# Fitting a minibinder to the loops of a bacterial cadherin domain protein

The surface our binder covers is made largely of loops: a stretch rich in serine and proline, a small hydrophobic patch, and the tail of the chain. It belongs to our target, a cadherin domain-containing protein from an Oscillospiraceae bacterium.

Here is the target: MNENISPPPETGTGYLVVQVTTANNAIPLANAAVTIRESDGGTVLYELRSGPDGRTDRVGLSAPPRSLSMSPSENRPYALYNIEVRLSDYENAFYQNVPVFDGITAIQQANLRPTPENGSPGDFTLNDGQQFEGEEPKLWRG

And here is the 88-residue minibinder we start from: GPPRVVKEATVELEDVASDIEVSAEAVGGKPGDVEAEIEEVEPLPDNRTRVRLRVTLPADLENAIVLVLLENVQEDGKPWPLVLLLDQ

Predicted complex (target, then binder):
């Protein structure tokens, strides 16, 4: 019996920065509220604010340790997180299933669209926000 | 396009592997930005295998994160999902 095989997987740590902009990533937006959750939609892990350069602080997130990749595995080599970005006068943006790798800083770009509610009444559009999928490696998810 | 560089990486697999296919992708990159090839496959004691990889990538990808999938052709396609940090 191979009871001396490696212990249960230890947690690795990846990192995440959210960069909040508008105008096709040309203009940074300060004071945007950023919420980072586990991908199951449950636990809030961080509540952050973008700074003058549009970036949040860098935060640590659990990820599978890279050492697990040395054996054949059905487990994906990264963890998934959901990100919500909110700022007055802009539509909310939601990024689902954002991948985070052990030892690596992911940068999630969040280019916010201004809400049309501050425009002419004829152009008014009710939106629940923009929904995006995280960019999982295609090699793993096909 | 930008100049390309070659990086070498050596990994030891915890299984026997003699007929390995490789594919690679830069996380956040474009298709074709990264190429990987097997340079050497060496059997080791205790049913392990040493694989030496050559990874070619654009020189301007600083701190490149490369997912490399190694598949043993003689297995049911179960991969080794390697994550390489290739500093430049």
């Amino acid at each position: 019996m191979n009871e001396n095989i490696s212990p249960p997987p230890e947690t690795g740590t990846g990192y995440l920065v959210v960069q909040v902009t508008t105008a096709n990533n040309a203009i940074p937006l300060a004071n945007a509220a950023v919420t980072i959750r586990e991908s199951d939609g449950g636990t809030v892990l961080y509540e952050l604010r973008s700074g003058p350069d549009g970036r949040t602080d860098r935060v640590g997130l659990s990820a599978p340790p890279r050492s697990l990749s040395m054996s054949p595995s059905e487990n994906r080599p990264y963890a998934l997180y959901n990100i919500e970005v909110r700022l007055s006068d802009y539509e909310n943006a939601f990024y689902q299933n954002v991948p985070v790798f052990d030892g690596i800083t992911a940068i999630q770009q969040a280019n916010l669209r201004p809400t049309p509610e501050n425009g002419s009444p004829g152009d008014f559009t009710l939106n629940d926000g923009q929904q995006f999928e995280g960019e999982e490696p295609k090699l793993w998810r096909g | 396009g930008p100049p390309r560089v070659v990086k070498e990486a050596t990994v030891e697999l915890e299984d026997v592997a003699s007929d390995i296919e490789v594919s690679a992708e830069a996380v956040g990159g474009k298709p074709g930005d990264v190429e990987a090839e097997i340079e050497e496959v060496e059997p080791l004691p205790d049913n392990r295998t040493r694989v030496r990889l050559r990874v070619t990538l654009p020189a301007d990808l600083e701190n490149a994160i490369v997912l490399v999938l190694l598949e043993n052709v003689q297995e049911d396609g179960k991969p080794w999902p390697l994550v390489l940090l290739l500093d430049q």

Every structure and outcome you will meet is computed, and none is measured in a laboratory. Each mutant carries one or more swaps in the binder, and is built from and compared with the best design so far.

## 1. E25→F

We begin on the binder's second strand, where E25 lies against target P137, K138 and L139 and hydrogen-bonds to the backbone of K138 and L139. Phenylalanine here is predicted to be damaging. No reliable pose emerges, perhaps because the ring cannot accept those bonds.

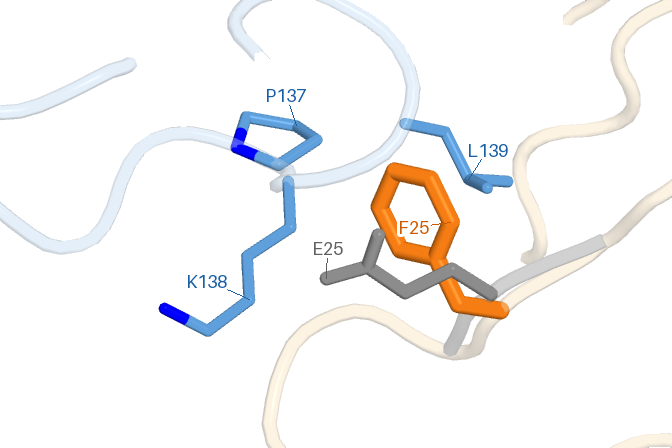
E25→F near target P137, K138 and L139, with the old side chain gray, the new one orange and target residues blue. The close-ups each come from a single predicted structure, whose polar contacts are dashed; a bond that most other predictions lack is treated as absent in the text.

## 2. I65→A + W80→H

Binder I65, on strand five, touches target I104, while W80, on strand six, rests on target S71 and P72. Shrinking both is predicted to destabilize the complex. The binder's placement becomes uncertain; lost packing surface is a likely cause, though we cannot divide the blame.

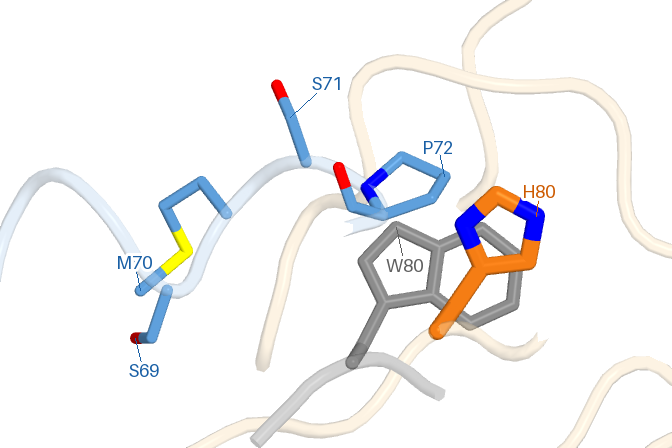
W80→H overlaid on the earlier pose, beside target S69, M70, S71 and P72.

## 3. L13→I + L84→F

On strand one, L13 just grazes target M70, and on strand six, L84 has no lasting partner. The pair of swaps is predicted to be harmful. There is no dependable pose, and such sparse contacts do not tell us why.

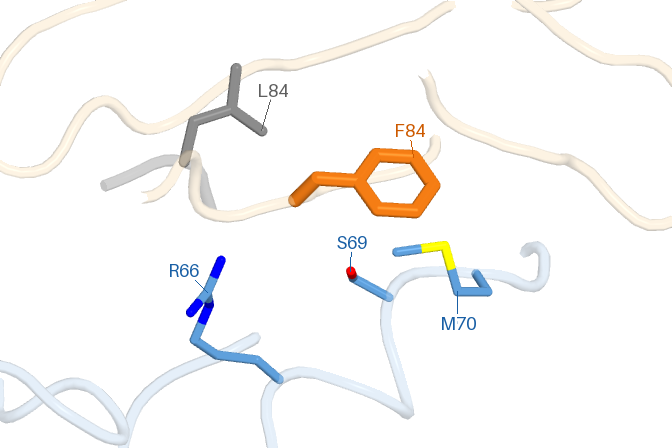
L84→F overlaid on the earlier pose, with target R66, S69 and M70.

## 4. G29→Q

G29 sits in a binder loop, out of steady contact with the target. Glutamine is predicted to be advantageous, and we carry it forward. It makes no steady contact either, and binder L85 loses its packing against target R66, so the contacts leave the gain unexplained.

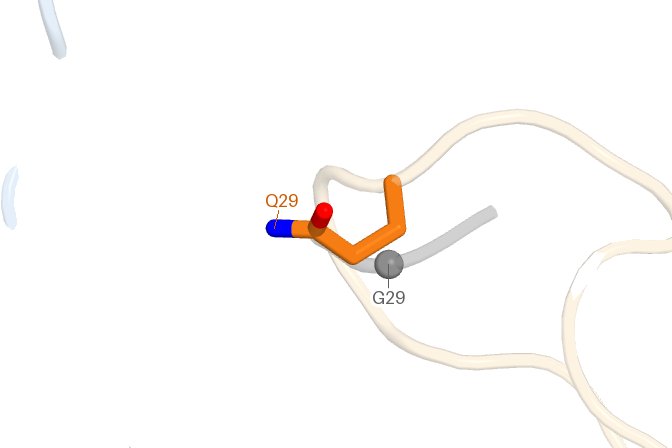
G29→Q, with no target residue near enough to draw.

## 5. W80→A

Now the tryptophan lying against target S71 and P72 is cut back to a methyl group. This is predicted to be severely damaging, and the binder finds no convincing position. Aromatic rings stack well on proline, so the indole probably anchors this loop.

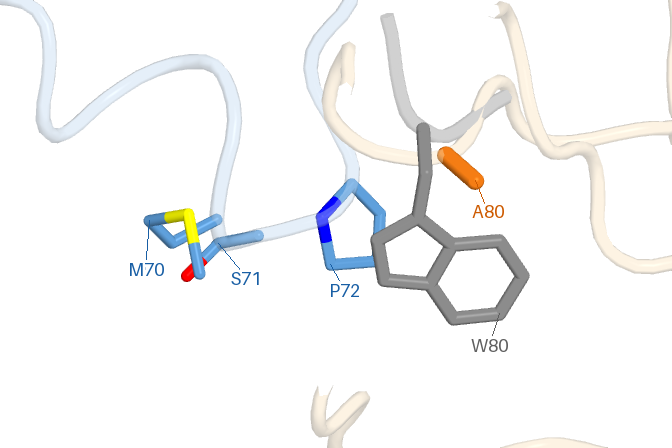
W80→A overlaid on the earlier pose, beside target M70, S71 and P72.

## 6. E14→L + E25→Y

In the best design so far, loop residue E14 hydrogen-bonds to target S71, and E25 holds the backbone of target K138 and L139. Replacing both is predicted to destabilize the complex greatly. No clear pose remains, plausibly because polar attachments to separate parts of the target vanish together.

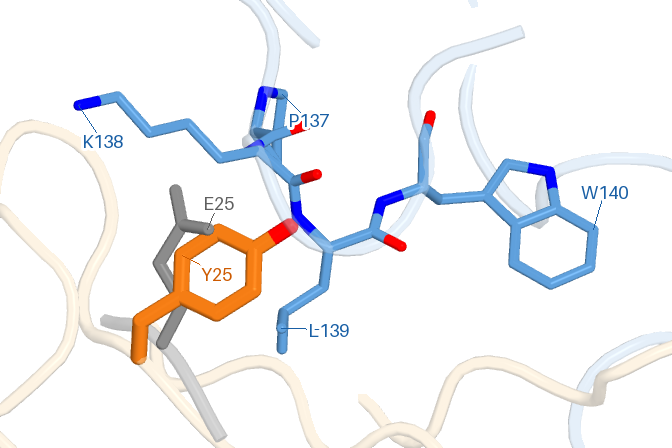
E25→Y overlaid on the earlier pose, with target P137 through W140.

## 7. P79→I

P79, in the loop before strand six, touches target W140 and shares a backbone hydrogen bond with target S73. Isoleucine is predicted to be harmful, leaving the docking in doubt. Proline's ring restricts the backbone and may hold it ready for that bond.

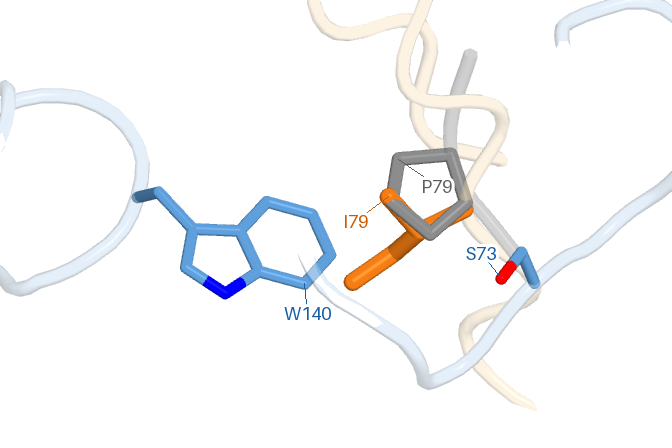
P79→I with target S73 and W140.

## 8. I65→A + W80→H

This pair returns, now on the binder carrying Q29, where I65 touches target F101 as well as I104, and W80 still meets target S71 and P72. The combination is predicted to be highly damaging. Again no pose can be trusted, and the smaller side chains presumably cover these surfaces poorly.

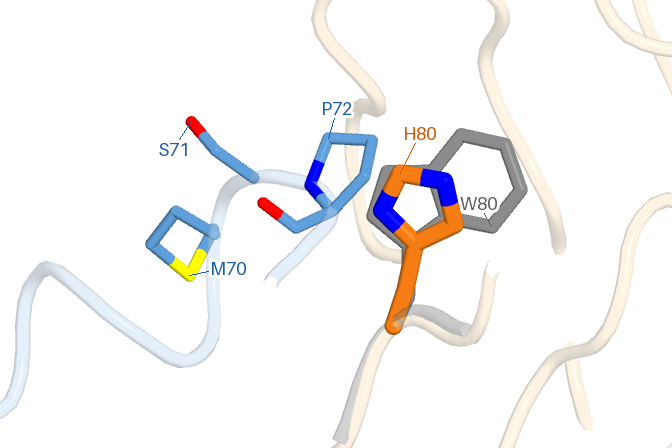
W80→H overlaid on the earlier pose, next to target M70, S71 and P72.

## 9. A24→W

A24, on strand two, only brushes target L139. A tryptophan here is predicted to destabilize the complex. Without a reliable pose, we can only suspect that the large ring lacks room.

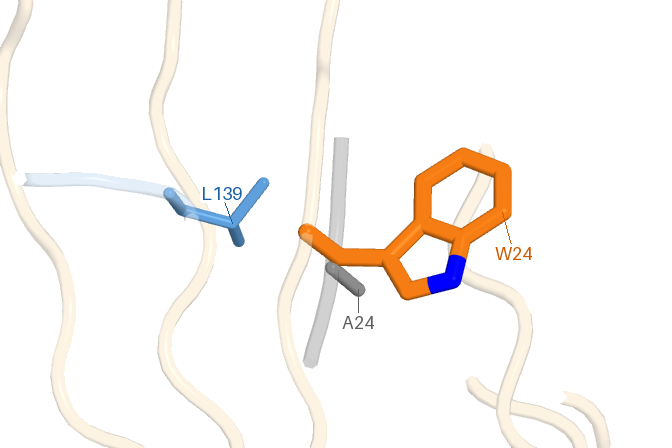
A24→W overlaid on the earlier pose, near target L139.

## 10. E25→K + L69→F

E25 bonds to the backbone of the target's tail, and L69, on strand five, leans on target W140. Together these swaps are predicted to be very harmful, and the arrangement of the chains is unresolved. Lysine, like phenylalanine and tyrosine, is a poor substitute for a carboxylate accepting bonds from backbone amides. That may be the common thread, although L69→F could contribute.

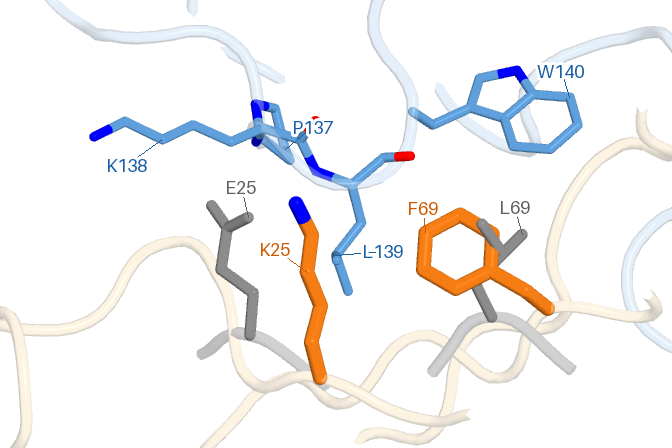
E25→K + L69→F overlaid on the earlier pose, with target P137 through W140.

## 11. D15→V

Binder loop residue D15 makes glancing contact with target P72. Valine is predicted to be tolerated, with no real change, and we keep the aspartate.

The valine has no steady partner, yet the pose shifts. Binder N63 forms a backbone hydrogen bond with target F132, binder I65 also reaches F132, and binder Q74 meets target P72. Meanwhile E25 lets go of target P137 and K138, so gains and losses may cancel.

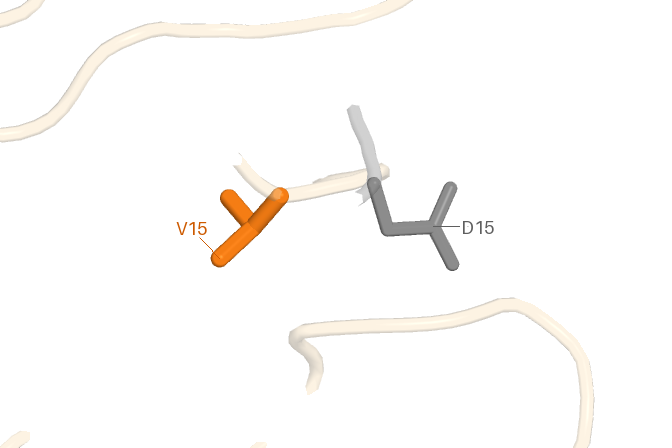
D15→V with the old binder overlaid on the new pose and no target residue within drawing range.

## 12. P81→H

P81, on strand six, nestles against target S73, P77 and W140. Histidine is predicted to stabilize the complex greatly, and it joins Q29 in the best design so far.

H81 still touches target P77, and its backbone now hydrogen-bonds to target S69. Proline has no amide hydrogen, so replacing it may open up bonding options and let the strand settle differently. The pose does move: binder V27 meets target F132, while binder N63 touches target Q131 and pairs with the backbone of F132. E25 gives up target P137 and K138. A similar exchange brings no benefit in mutant 11, which suggests that the gain owes something to the local change at position 81.

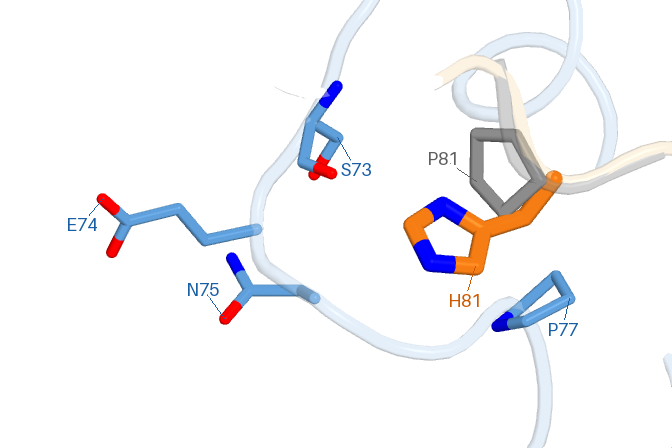
P81→H with the old binder overlaid on the new pose, beside target S73, E74, N75 and P77.

## 13. W80→L

In this pose, W80 spreads across target M70, S71 and P72 and hydrogen-bonds to the backbone of M70. Leucine is predicted to be severely damaging, with no credible docking. Being hydrophobic is apparently not enough, since leucine has neither the flat face of the indole nor its NH donor.

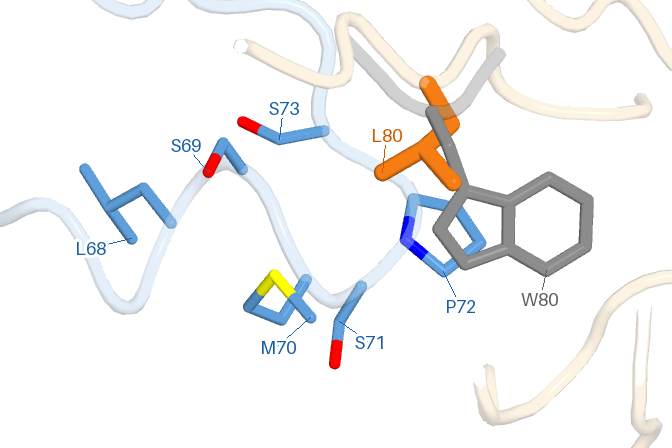
W80→L with target L68 through S73.

## 14. L13→I

This time L13, which skims target M70, changes alone. The swap is predicted to be harmful.

Isoleucine makes no steady contact. Binder L84 and L86 pick up target L139 and W140, respectively, but binder E14 and W80 both lose their hydrogen bonds to the backbone of target M70. Branching closer to the main chain may disturb that polar fit by more than the new packing repays.

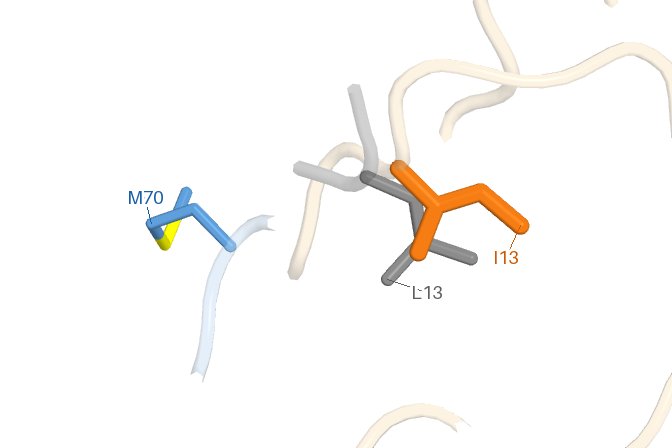
L13→I beside target M70.

## 15. D87→G

D87 lies in a loop at the binder's end, with no consistent target partner. Glycine is predicted to destabilize the complex. It has no partner either; elsewhere, binder L67 gains target Y78 and binder N63 loses target Q131. Added flexibility might be costly, but the contacts give no clear answer.

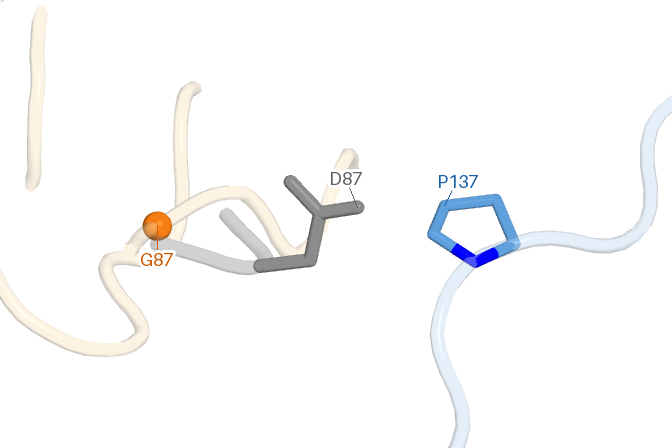
D87→G near target P137.

## 16. E8→K + L86→N

Neither E8, on strand one, nor L86, on strand six, steadily touches the target. Swapping both is predicted to be helpful, and both are carried forward.

K8 lies against target W140 and G142 and uses its backbone to hydrogen-bond with W140. N86 meets target L139, as do binder K7, V55 and V66, while binder L84 loses target W140. The target's tail seems to settle against the binder's strands, with L139 tucked among them. Removing a negative charge might also suit the end of the target chain, but we cannot credit either swap alone.

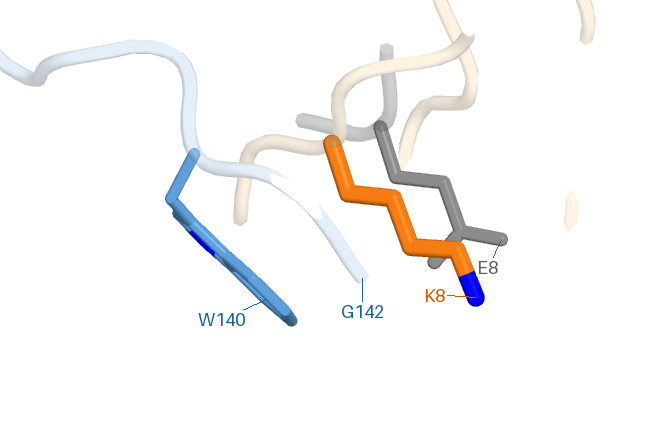
E8→K with target W140 and G142.

## 17. W80→A

With the tail held this way, alanine again replaces W80, which covers target M70, S71 and P72 and bonds to the M70 backbone. The swap is predicted to be very harmful. The binder adopts a different pose, in which A80 merely grazes target P72 and S73. The added tail contacts apparently cannot make up for the indole.

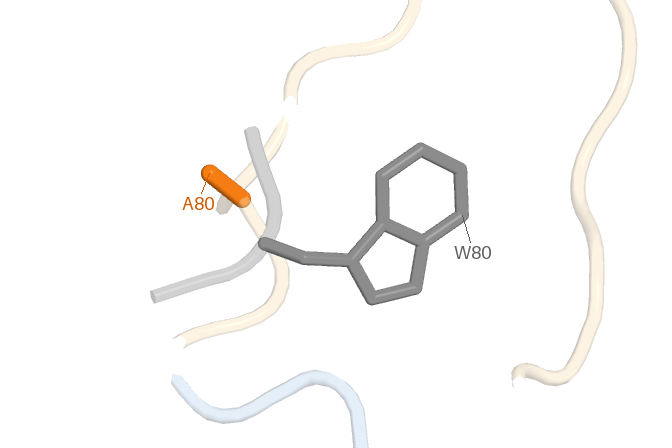
W80→A with the old binder overlaid on the new pose and no target residue close enough to show.

## 18. L69→K

By now binder L69, on strand five, has no persistent contact with the target. Lysine there is predicted to destabilize the complex sharply, and no trustworthy pose is found. Direct contacts do not explain this; perhaps a charge upsets the hydrophobic packing that supports the binding face.

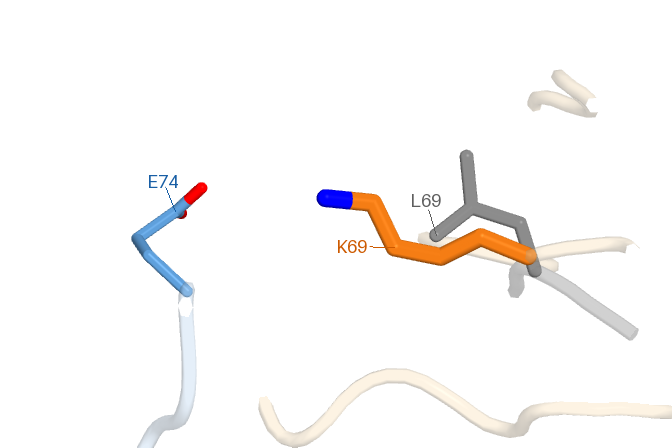
L69→K near target E74.

## What this target wants from a binder

The best design overall carries E8→K + G29→Q + P81→H + L86→N. It is predicted to form a far more favorable complex than the starting design, and its interface is modelled with confidence.

Here is its sequence: GPPRVVKKATVELEDVASDIEVSAEAVGQKPGDVEAEIEEVEPLPDNRTRVRLRVTLPADLENAIVLVLLENVQEDGKPWHLVLLNDQ

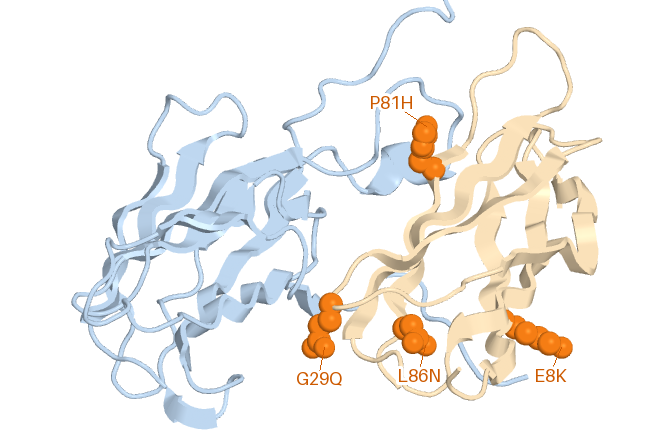
The whole final complex, with the target pale blue, the binder pale orange and side chains that differ from the start as orange spheres.

Above all, the predictions favor tryptophan at binder position 80, lying across target M70, S71 and P72 and donating a hydrogen bond to the backbone. Beside it they favor proline at 79, and histidine over proline at 81. In the final model both bond to the backbone of target S73, while binder E14 pairs with the backbone of target M70.

The hydrophobic patch of target F101, I104 and F132 is covered by aliphatic side chains: binder V27, I65, L67, V83 and L85. None is swapped alone, so that preference rests mainly on the modelled contacts.

Along the tail, the predictions favor lysine at binder position 8 together with asparagine at 86. The backbones of binder K8 and L85 pair with the tail, packing surrounds target L139, and binder D87 forms a salt bridge with target K138. Glutamine at binder position 29 is favored for no evident reason.

What should you avoid? The predictions argue against shrinking W80, charging L69, enlarging A24 to tryptophan, and putting isoleucine at 13 or glycine at 87. They also disfavor replacing E25 in the early pose, where it holds the tail, although it is no longer part of the final interface. When a pose moves, look again at what each residue is doing.